# Editing a minibinder against a Haloarcula cupin

Our target is a cupin domain-containing protein from Haloarcula: MNVVADDSFEEVEVEPGVYLAQLAGGEEMSIQHLRMEPDALIPEHSHHHEQVGFVYQGEQTFVLEDGEAVTVGPGGSYQLASHEVHEVENRGDEELLAVDIFSPPRTNPDWME

We start from this 82-residue minibinder: SRIEKLREKRLKGVEYQVTSLKIYGQHKNAELGEEAVEVYKEYEKDREKAKEIIKEMMREAKEKGRSDLFYLLEDLYRILEL

In silico complex, binder last:
């Protein structure tokens, strides 16, 4: 059993106004926190991890490879397939707060290599 | 050009992924990813040389089981193929 308390996770600003924090992880999946200020953007990217997520504040807008935009608000959830290309934006007026779950887990620290 | 803009857009995505490796405690993978991005930038006018170097890094990452790094390097390699 692994716990990451709300006062013990450490945010890193990975893009202007985009903050990620590693949360709990195990053998099959890991969870991370996402905080985005209004107008912040995560560049278009992909990863081999399947991703599911949940928005608990604000709005998260996904821009897909074909240019389609999909917006998810509080209480909403989403799934991104392995290698699915996506860009993420906060087009709203308030801070976006979400959690993202990855499988396989994103918890391979240097000492496990 | 349209291709140059696409390359720039995708490079930003790779750089984001490199930075994100640090939050997972994957500091060696982040270091190697940063090296790969520097190779891309240093050999901007010799893409075949950049591809050769990145492909070798991919082989080593796969051999050592660095899956997150391997797929990040693969994305960078695909930018060079554009």
């Amino acid at each position: 059993m692994n716990v990451v308390a709300d006062d013990s996770f450490e945010e890193v600003e990975v893009e202007p106004g985009v903050y990620l924090a590693q949360l709990a992880g195990g053998e099959e999946m890991s969870i991370q926190h996402l905080r985005m200020e209004p107008d912040a953007l995560i560049p278009e990217h992909s990863h081999h991890h399947e991703q599911v997520g949940f928005v608990y504040q604000g709005e998260q807008t996904f821009v897909l490879e074909d240019g389609e935009a999909v917006t998810v608000g509080p209480g909403g959830s989403y799934q991104l397939a392995s290698h699915e290309v996506h860009e993420v934006e906060n087009r709203g007026d308030e801070e976006l707060l979400a959690v993202d779950i990855f499988s396989p887990p994103r918890t391979n620290p240097d000492w496990m290599e | 050009s349209r291709i140059e803009k696409l390359r720039e857009k995708r490079l930003k995505g790779v750089e984001y992924q490199v930075t994100s490796l640090k939050i997972y405690g994957q500091h060696k993978n982040a270091e190697l990813g940063e090296e790969a991005v520097e190779v891309y930038k240093e050999y901007e006018k010799d893409r075949e040389k950049a591809k050769e170097i990145i492909k070798e890094m991919m082989r080593e990452a796969k051999e050592k089981g660095r899956s997150d790094l391997f797929y990040l390097l693969e994305d960078l390699y695909r930018i060079l193929e554009l």

Every structure and binding effect you meet here is computed rather than measured.

## Helix 1 and the loop beyond it

We begin with S20→Y, which is predicted to weaken the association greatly relative to the starting design. The binder's S20, on helix 1, only grazes target V14 and L20, and with tyrosine there the mutant has no reliable placement. Perhaps the rigid ring needs more room than this spot offers. We keep serine.

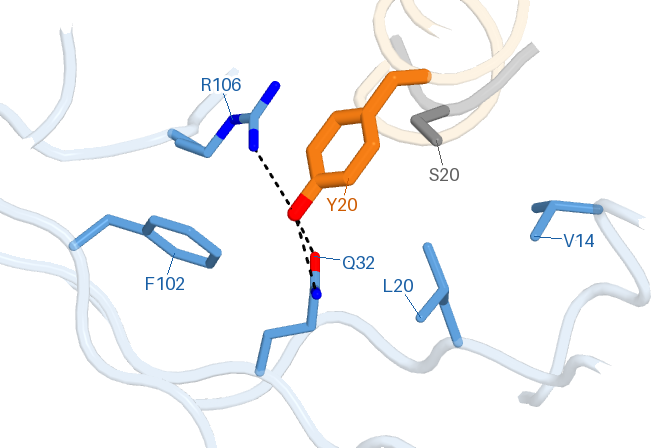
S20→Y, with the old side chain gray, the new one orange, and target V14, L20, Q32, F102 and R106 blue. Here and below, any dashes link polar atoms that lie close in one sampled model; the text goes by what most predictions agree on, which may be fewer bonds.

Now take Q26→E, Y40→F and D75→E together: predicted binding moves sharply downward. The binder's loop residue Q26 rests against target N108, Y40 on helix 2 has no lasting partner, and D75 on helix 4 skims target S46. The mutant's position is uncertain, so we cannot single out a cause, and we drop all three.

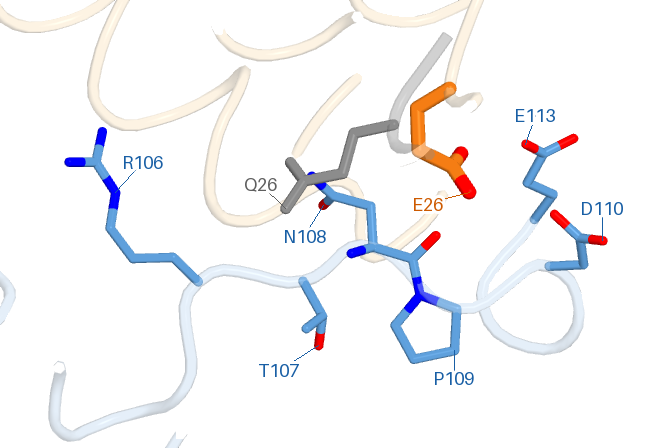
Q26→E beside target R106 through D110 and E113.

With Q17→N, S67→T and E81→A, computed binding comes out far stronger than for the running best. On helix 1, the shorter N17 still lies against target H45 and hydrogen-bonds to the backbone of S46. On helix 4, T67 has an extra methyl group and packs against target H48, which serine hardly reached, while position 81 stays out of steady contact. Binder I23, Y24 and Q26 also gain contacts with target V14, T107 and M112, respectively. That suggests a closer fit, though no single edit can claim it. This mutant becomes the running best.

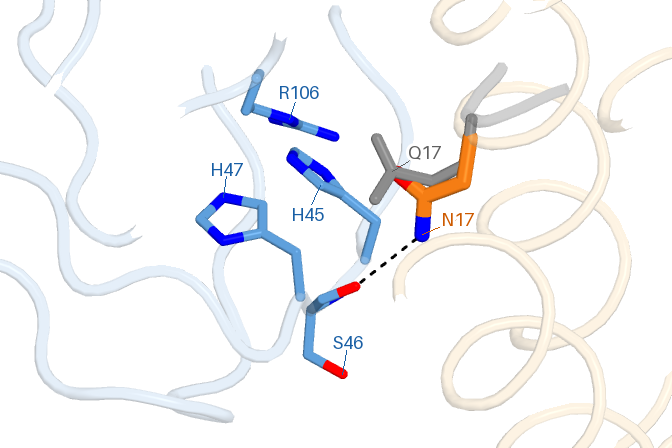
Q17→N beside target H45, S46, H47 and R106.

The binder with Y16→F is predicted to underperform the running best by a wide margin. Its Y16, on helix 1, sits among target V14, E15, L20, I42, P43 and H45. Phenylalanine lacks only the hydroxyl, yet no dependable complex emerges, so that polar tip may help seat the ring. Tyrosine stays.

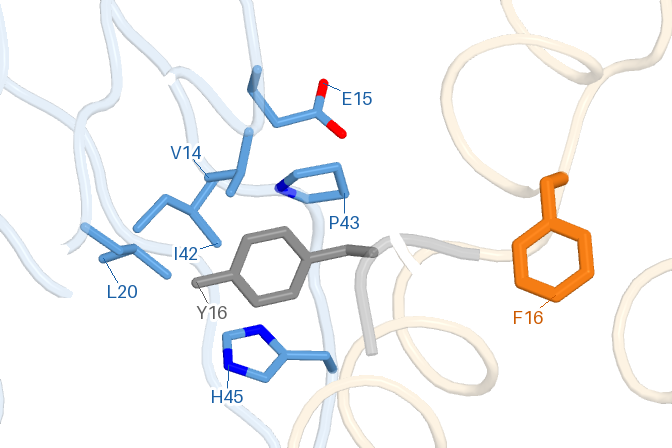
Y16→F laid onto the earlier design's pose, among target V14, E15, L20, I42, P43 and H45.

Together, N17→Y, T19→I and Y24→W are expected to make a much looser binder. All enlarge helix 1 side chains that already have partners: N17 meets target H45 and S46, T19 meets V14, and Y24 hydrogen-bonds to Q32 while leaning on R106 and T107. Crowding or lost hydrogen bonds could be responsible, but the mutant cannot be placed well enough to tell. None is kept.

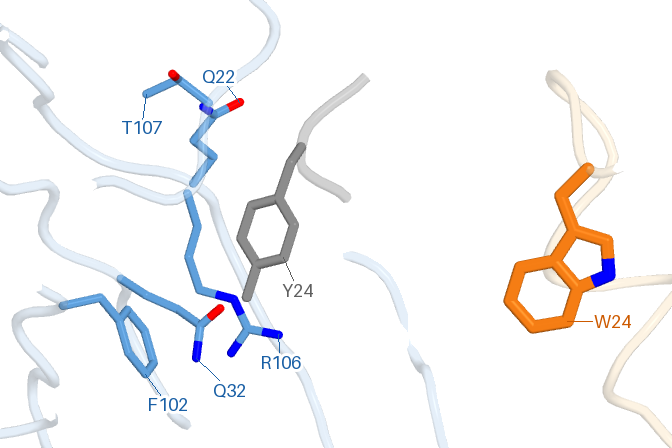
Y24→W laid onto the earlier design's pose, near target Q22, Q32, F102, R106 and T107.

Swap in I23→V and the binder ends up stronger in the prediction. This helix 1 isoleucine touches target V12, V14, L20 and Q22; valine trades V14 for A21. A smaller branched hydrophobic group may nest better against these strands, even though binder R10 loses a salt bridge to target E44 and binder Y24 leaves T107. We carry V23 forward.

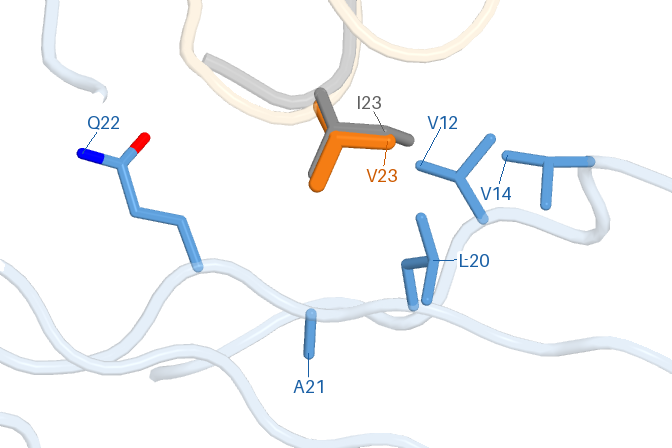
I23→V against target V12, V14, L20, A21 and Q22.

Relative to this new running best, Y16→F greatly weakens the modelled association. The ring keeps its target neighbours, but the binder shifts, and its G25, Q26 and D68 lose contacts with target N108, T107 and H48, respectively. A small local edit seems to be felt across the interface, and we leave it behind.

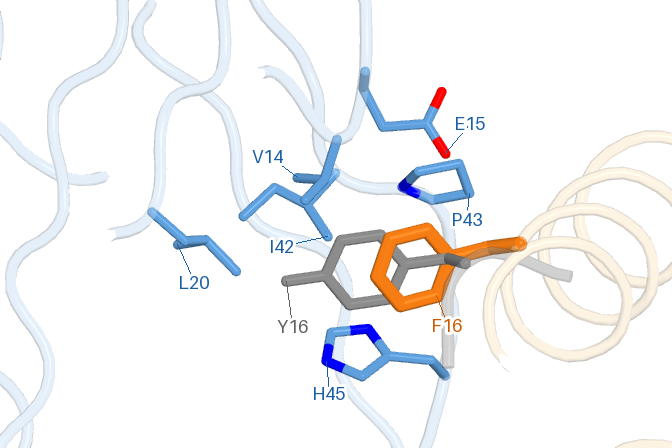
Y16→F among target V14, E15, L20, I42, P43 and H45.

Combine Y16→F with S20→Q and Y24→A, and predicted binding hardly moves in either direction. F16 trades target E15 for L20. A24 gives up tyrosine's hydrogen bonds to target Q32 and R106, but Q20 now bonds to Q32 and packs against L20 and R106. Glutamine, long and flexible, may be compensating, although we never see it alone. The running best stands.

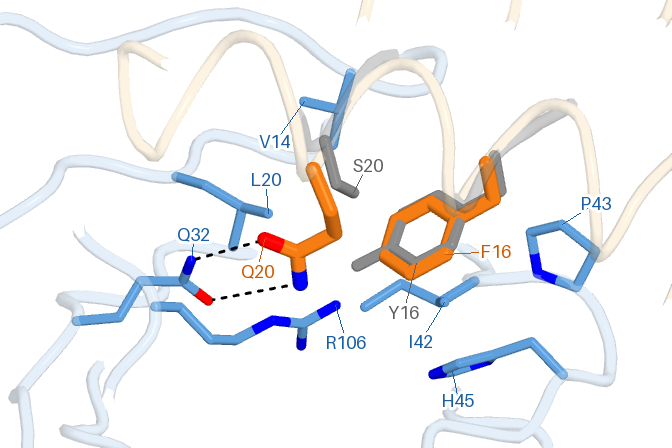
Y16→F and S20→Q with target V14, L20, Q32, I42, P43, H45 and R106.

## Helices 4 and 2 against the target's loops

With D75→N, predicted binding comes out far weaker than for the running best. The neutral amide on helix 4 gains a hydrogen bond to the backbone of target S46, which aspartate only brushed, while binder T67 loses its packing against target H48. A new hydrogen bond, then, need not bring a net gain. We keep D75.

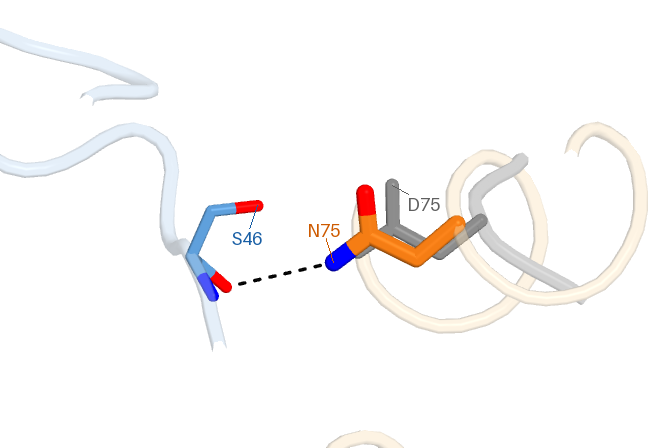
D75→N beside target S46.

The binder with K28→R is predicted to outbind the running best. Lysine, early in helix 2, makes only glancing contact with target E113, whereas R28 hydrogen-bonds to it through the binder's backbone. Both side chains are positive, so arginine may help indirectly, by settling this end of the helix. Binder Q26 loses its packing against target T107, but R28 joins the running best.

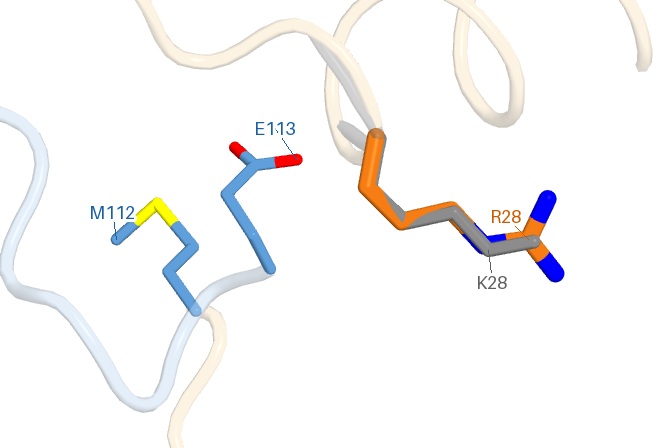
K28→R beside target M112 and E113.

## Along helix 1

Y16→F, T19→A and S20→Q together are expected to make a looser binder than the running best. F16 again trades target E15 for L20, A19 still touches target V14, and Q20 again bonds to target Q32. The setback is milder than with Y16→F alone, which fits partial compensation by glutamine. We take none of these forward.

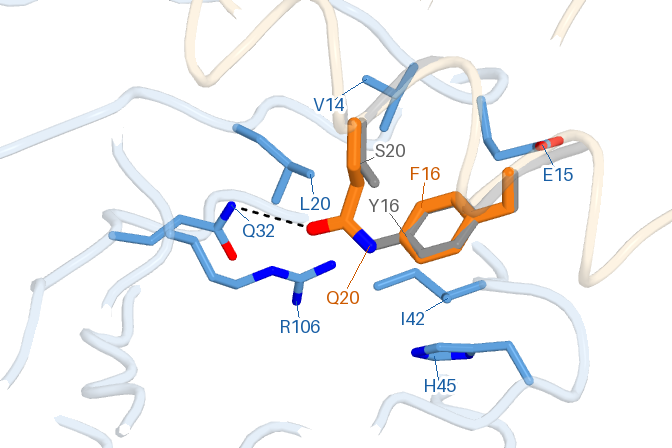
Y16→F and S20→Q with target V14, E15, L20, Q32, I42, H45 and R106.

Swap in Y24→A by itself and we end up with a weaker predicted binder. Tyrosine both packs against and hydrogen-bonds to target Q32 and R106, while alanine's methyl scarcely reaches the surface. This time there is no Q20 to take over at Q32, which may explain the cost. Y24 stays.

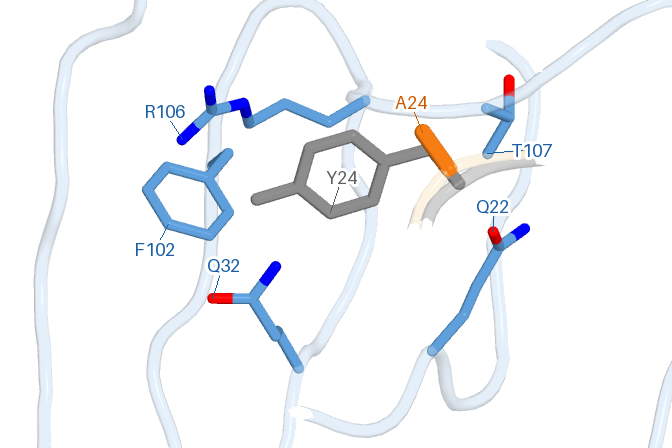
Y24→A near target Q22, Q32, F102, R106 and T107.

Relative to the running best, K5→R weakens the computed association severely. The binder's K5, early in helix 1, has no persistent target contact, and arginine preserves its charge, yet the mutant finds no convincing position. The contacts do not explain this, and we keep lysine.

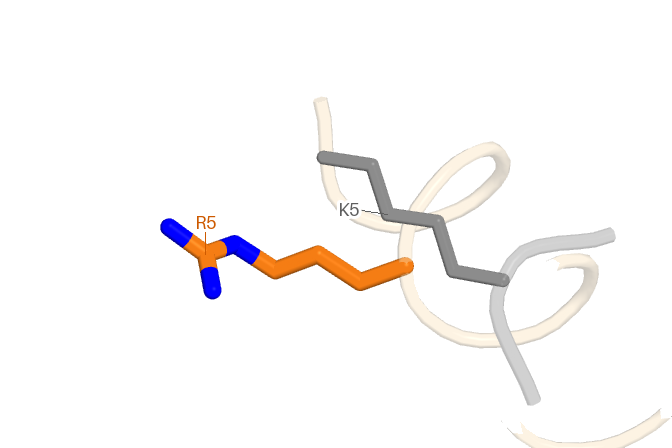
K5→R laid onto the earlier design's pose, with no target residue close enough to draw.

Return to Y16→F, now with R28 in place, and predicted binding heads steeply downward. Tyrosine lies among target V14, E15, I42, P43 and H45, while the mutant has no trustworthy placement. The hydroxyl again seems to matter, though we see no specific hydrogen bond to account for it. We retain Y16.

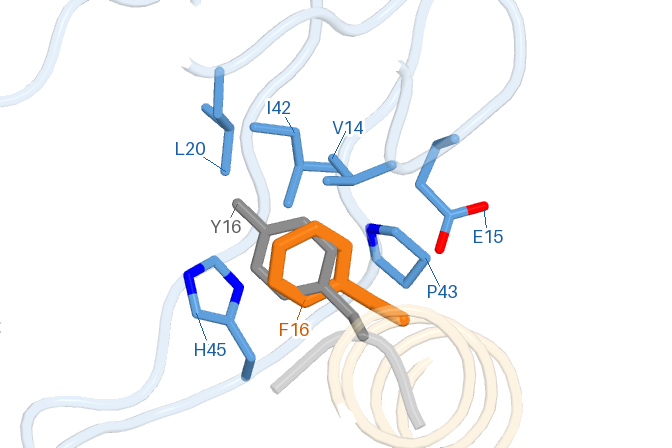
Y16→F with target V14, E15, L20, I42, P43 and H45.

## Helix 4 and the edges of the interface

With D75→N on this running best, modelled binding comes out far weaker. Here the light touch on target S46 disappears and the binder shifts: its Y16 loses target E15 and P43, and its Q26 loses M112. Aspartate's charge may help orient the binder, although its own contacts do not show how. D75 remains.

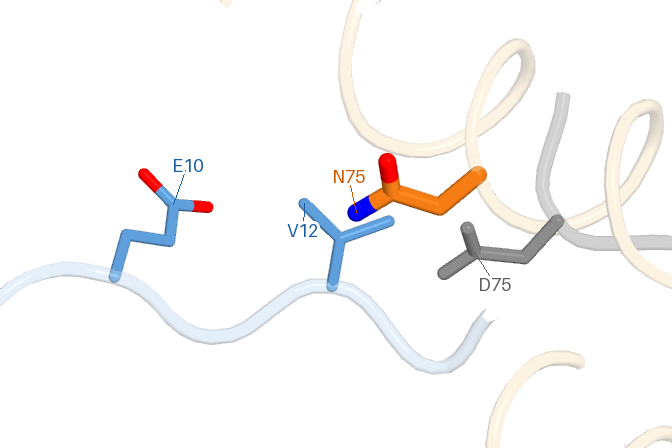
D75→N with the old binder laid onto the new pose, near target E10 and V12.

The binder with R78→K is predicted to fall far short of the running best. R78, on helix 4, holds no steady contact with the target, and the lysine mutant cannot be positioned with confidence. The contacts offer no reason, and arginine stays.

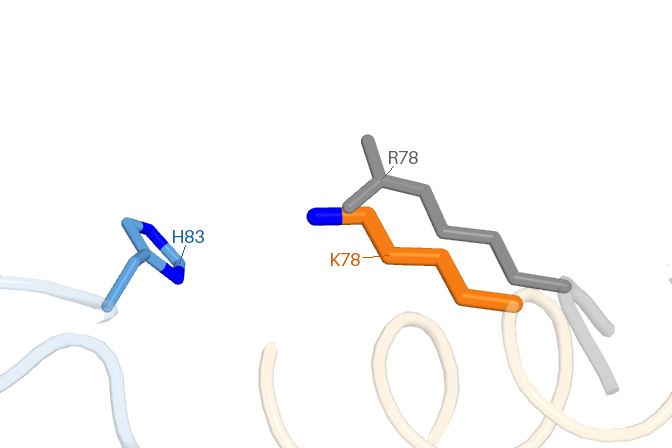
R78→K laid onto the earlier design's pose, near target H83.

H27→Y is expected to make the binder much looser. Histidine, at the start of helix 2, just brushes target E113, and with tyrosine no clear bound arrangement appears. The larger ring might disturb the neighbouring binder loop, but that is a guess. We keep H27.

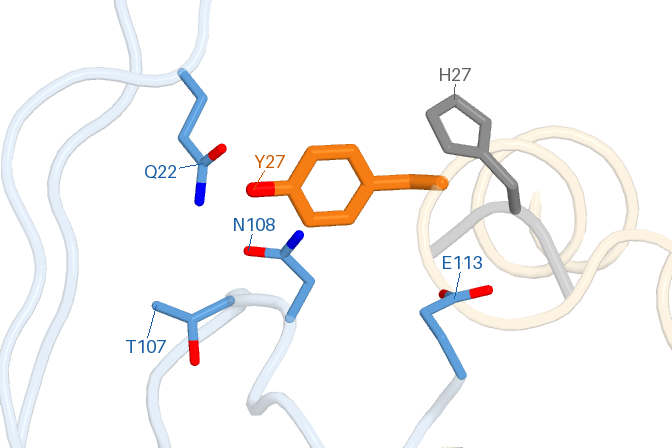
H27→Y laid onto the earlier design's pose, near target Q22, T107, N108 and E113.

Swap in Y24→A, R47→Y and D75→N, and predicted binding ends up weaker. A24 still touches target R106 but loses the hydrogen bonds to it and to Q32. Position 47, on helix 3, has no stable target contact either way, and N75 bonds to both backbone and side chain of target S46. Those bonds may soften the loss compared with D75→N alone, but we cannot separate the edits, and none is kept.

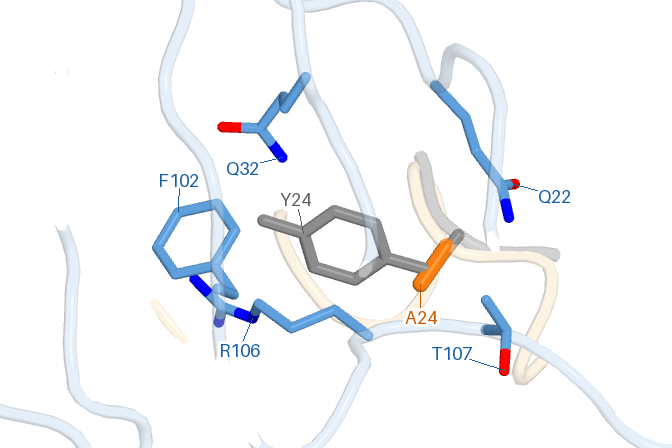
Y24→A beside target Q22, Q32, F102, R106 and T107.

## The whole interface

Our best design carries Q17→N, I23→V, K28→R, S67→T and E81→A. Its interface is confidently modelled, and it is predicted to bind far better than the start.

Here is its sequence: SRIEKLREKRLKGVEYNVTSLKVYGQHRNAELGEEAVEVYKEYEKDREKAKEIIKEMMREAKEKGRTDLFYLLEDLYRILAL

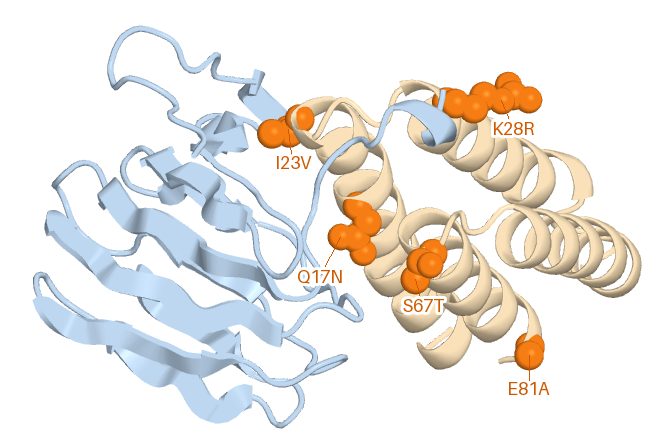
The final complex, with the target pale blue, the binder pale orange, and side chains that differ from the start as orange spheres.

So what does this target want? On the binder's helix 1, the predictions favor tyrosine at 16 against target V14, I42, P43 and H45, a compact valine at 23 against V12 and L20 through Q22, and tyrosine at 24 bonding to Q32 and R106. Glutamine at 20 may offer another route to Q32. They also favor the amide of N17 at target H45 and S46 and the small, branched T67 at H48, though these arrived together with A81. Nearby, binder D68 and Y71 flank target H48, while binder Q26 and the favored arginine at 28 hold the target's C-terminal stretch.

The predictions argue against tyrosine at binder positions 20 or 27, enlarging 17, 19 and 24 together, removing the hydroxyl at 16, trimming 24 to alanine alone, and neutralizing D75. They also favor leaving K5 and R78 as they are: even an edit that preserves charge, at a position with no steady contact, can carry a large predicted cost.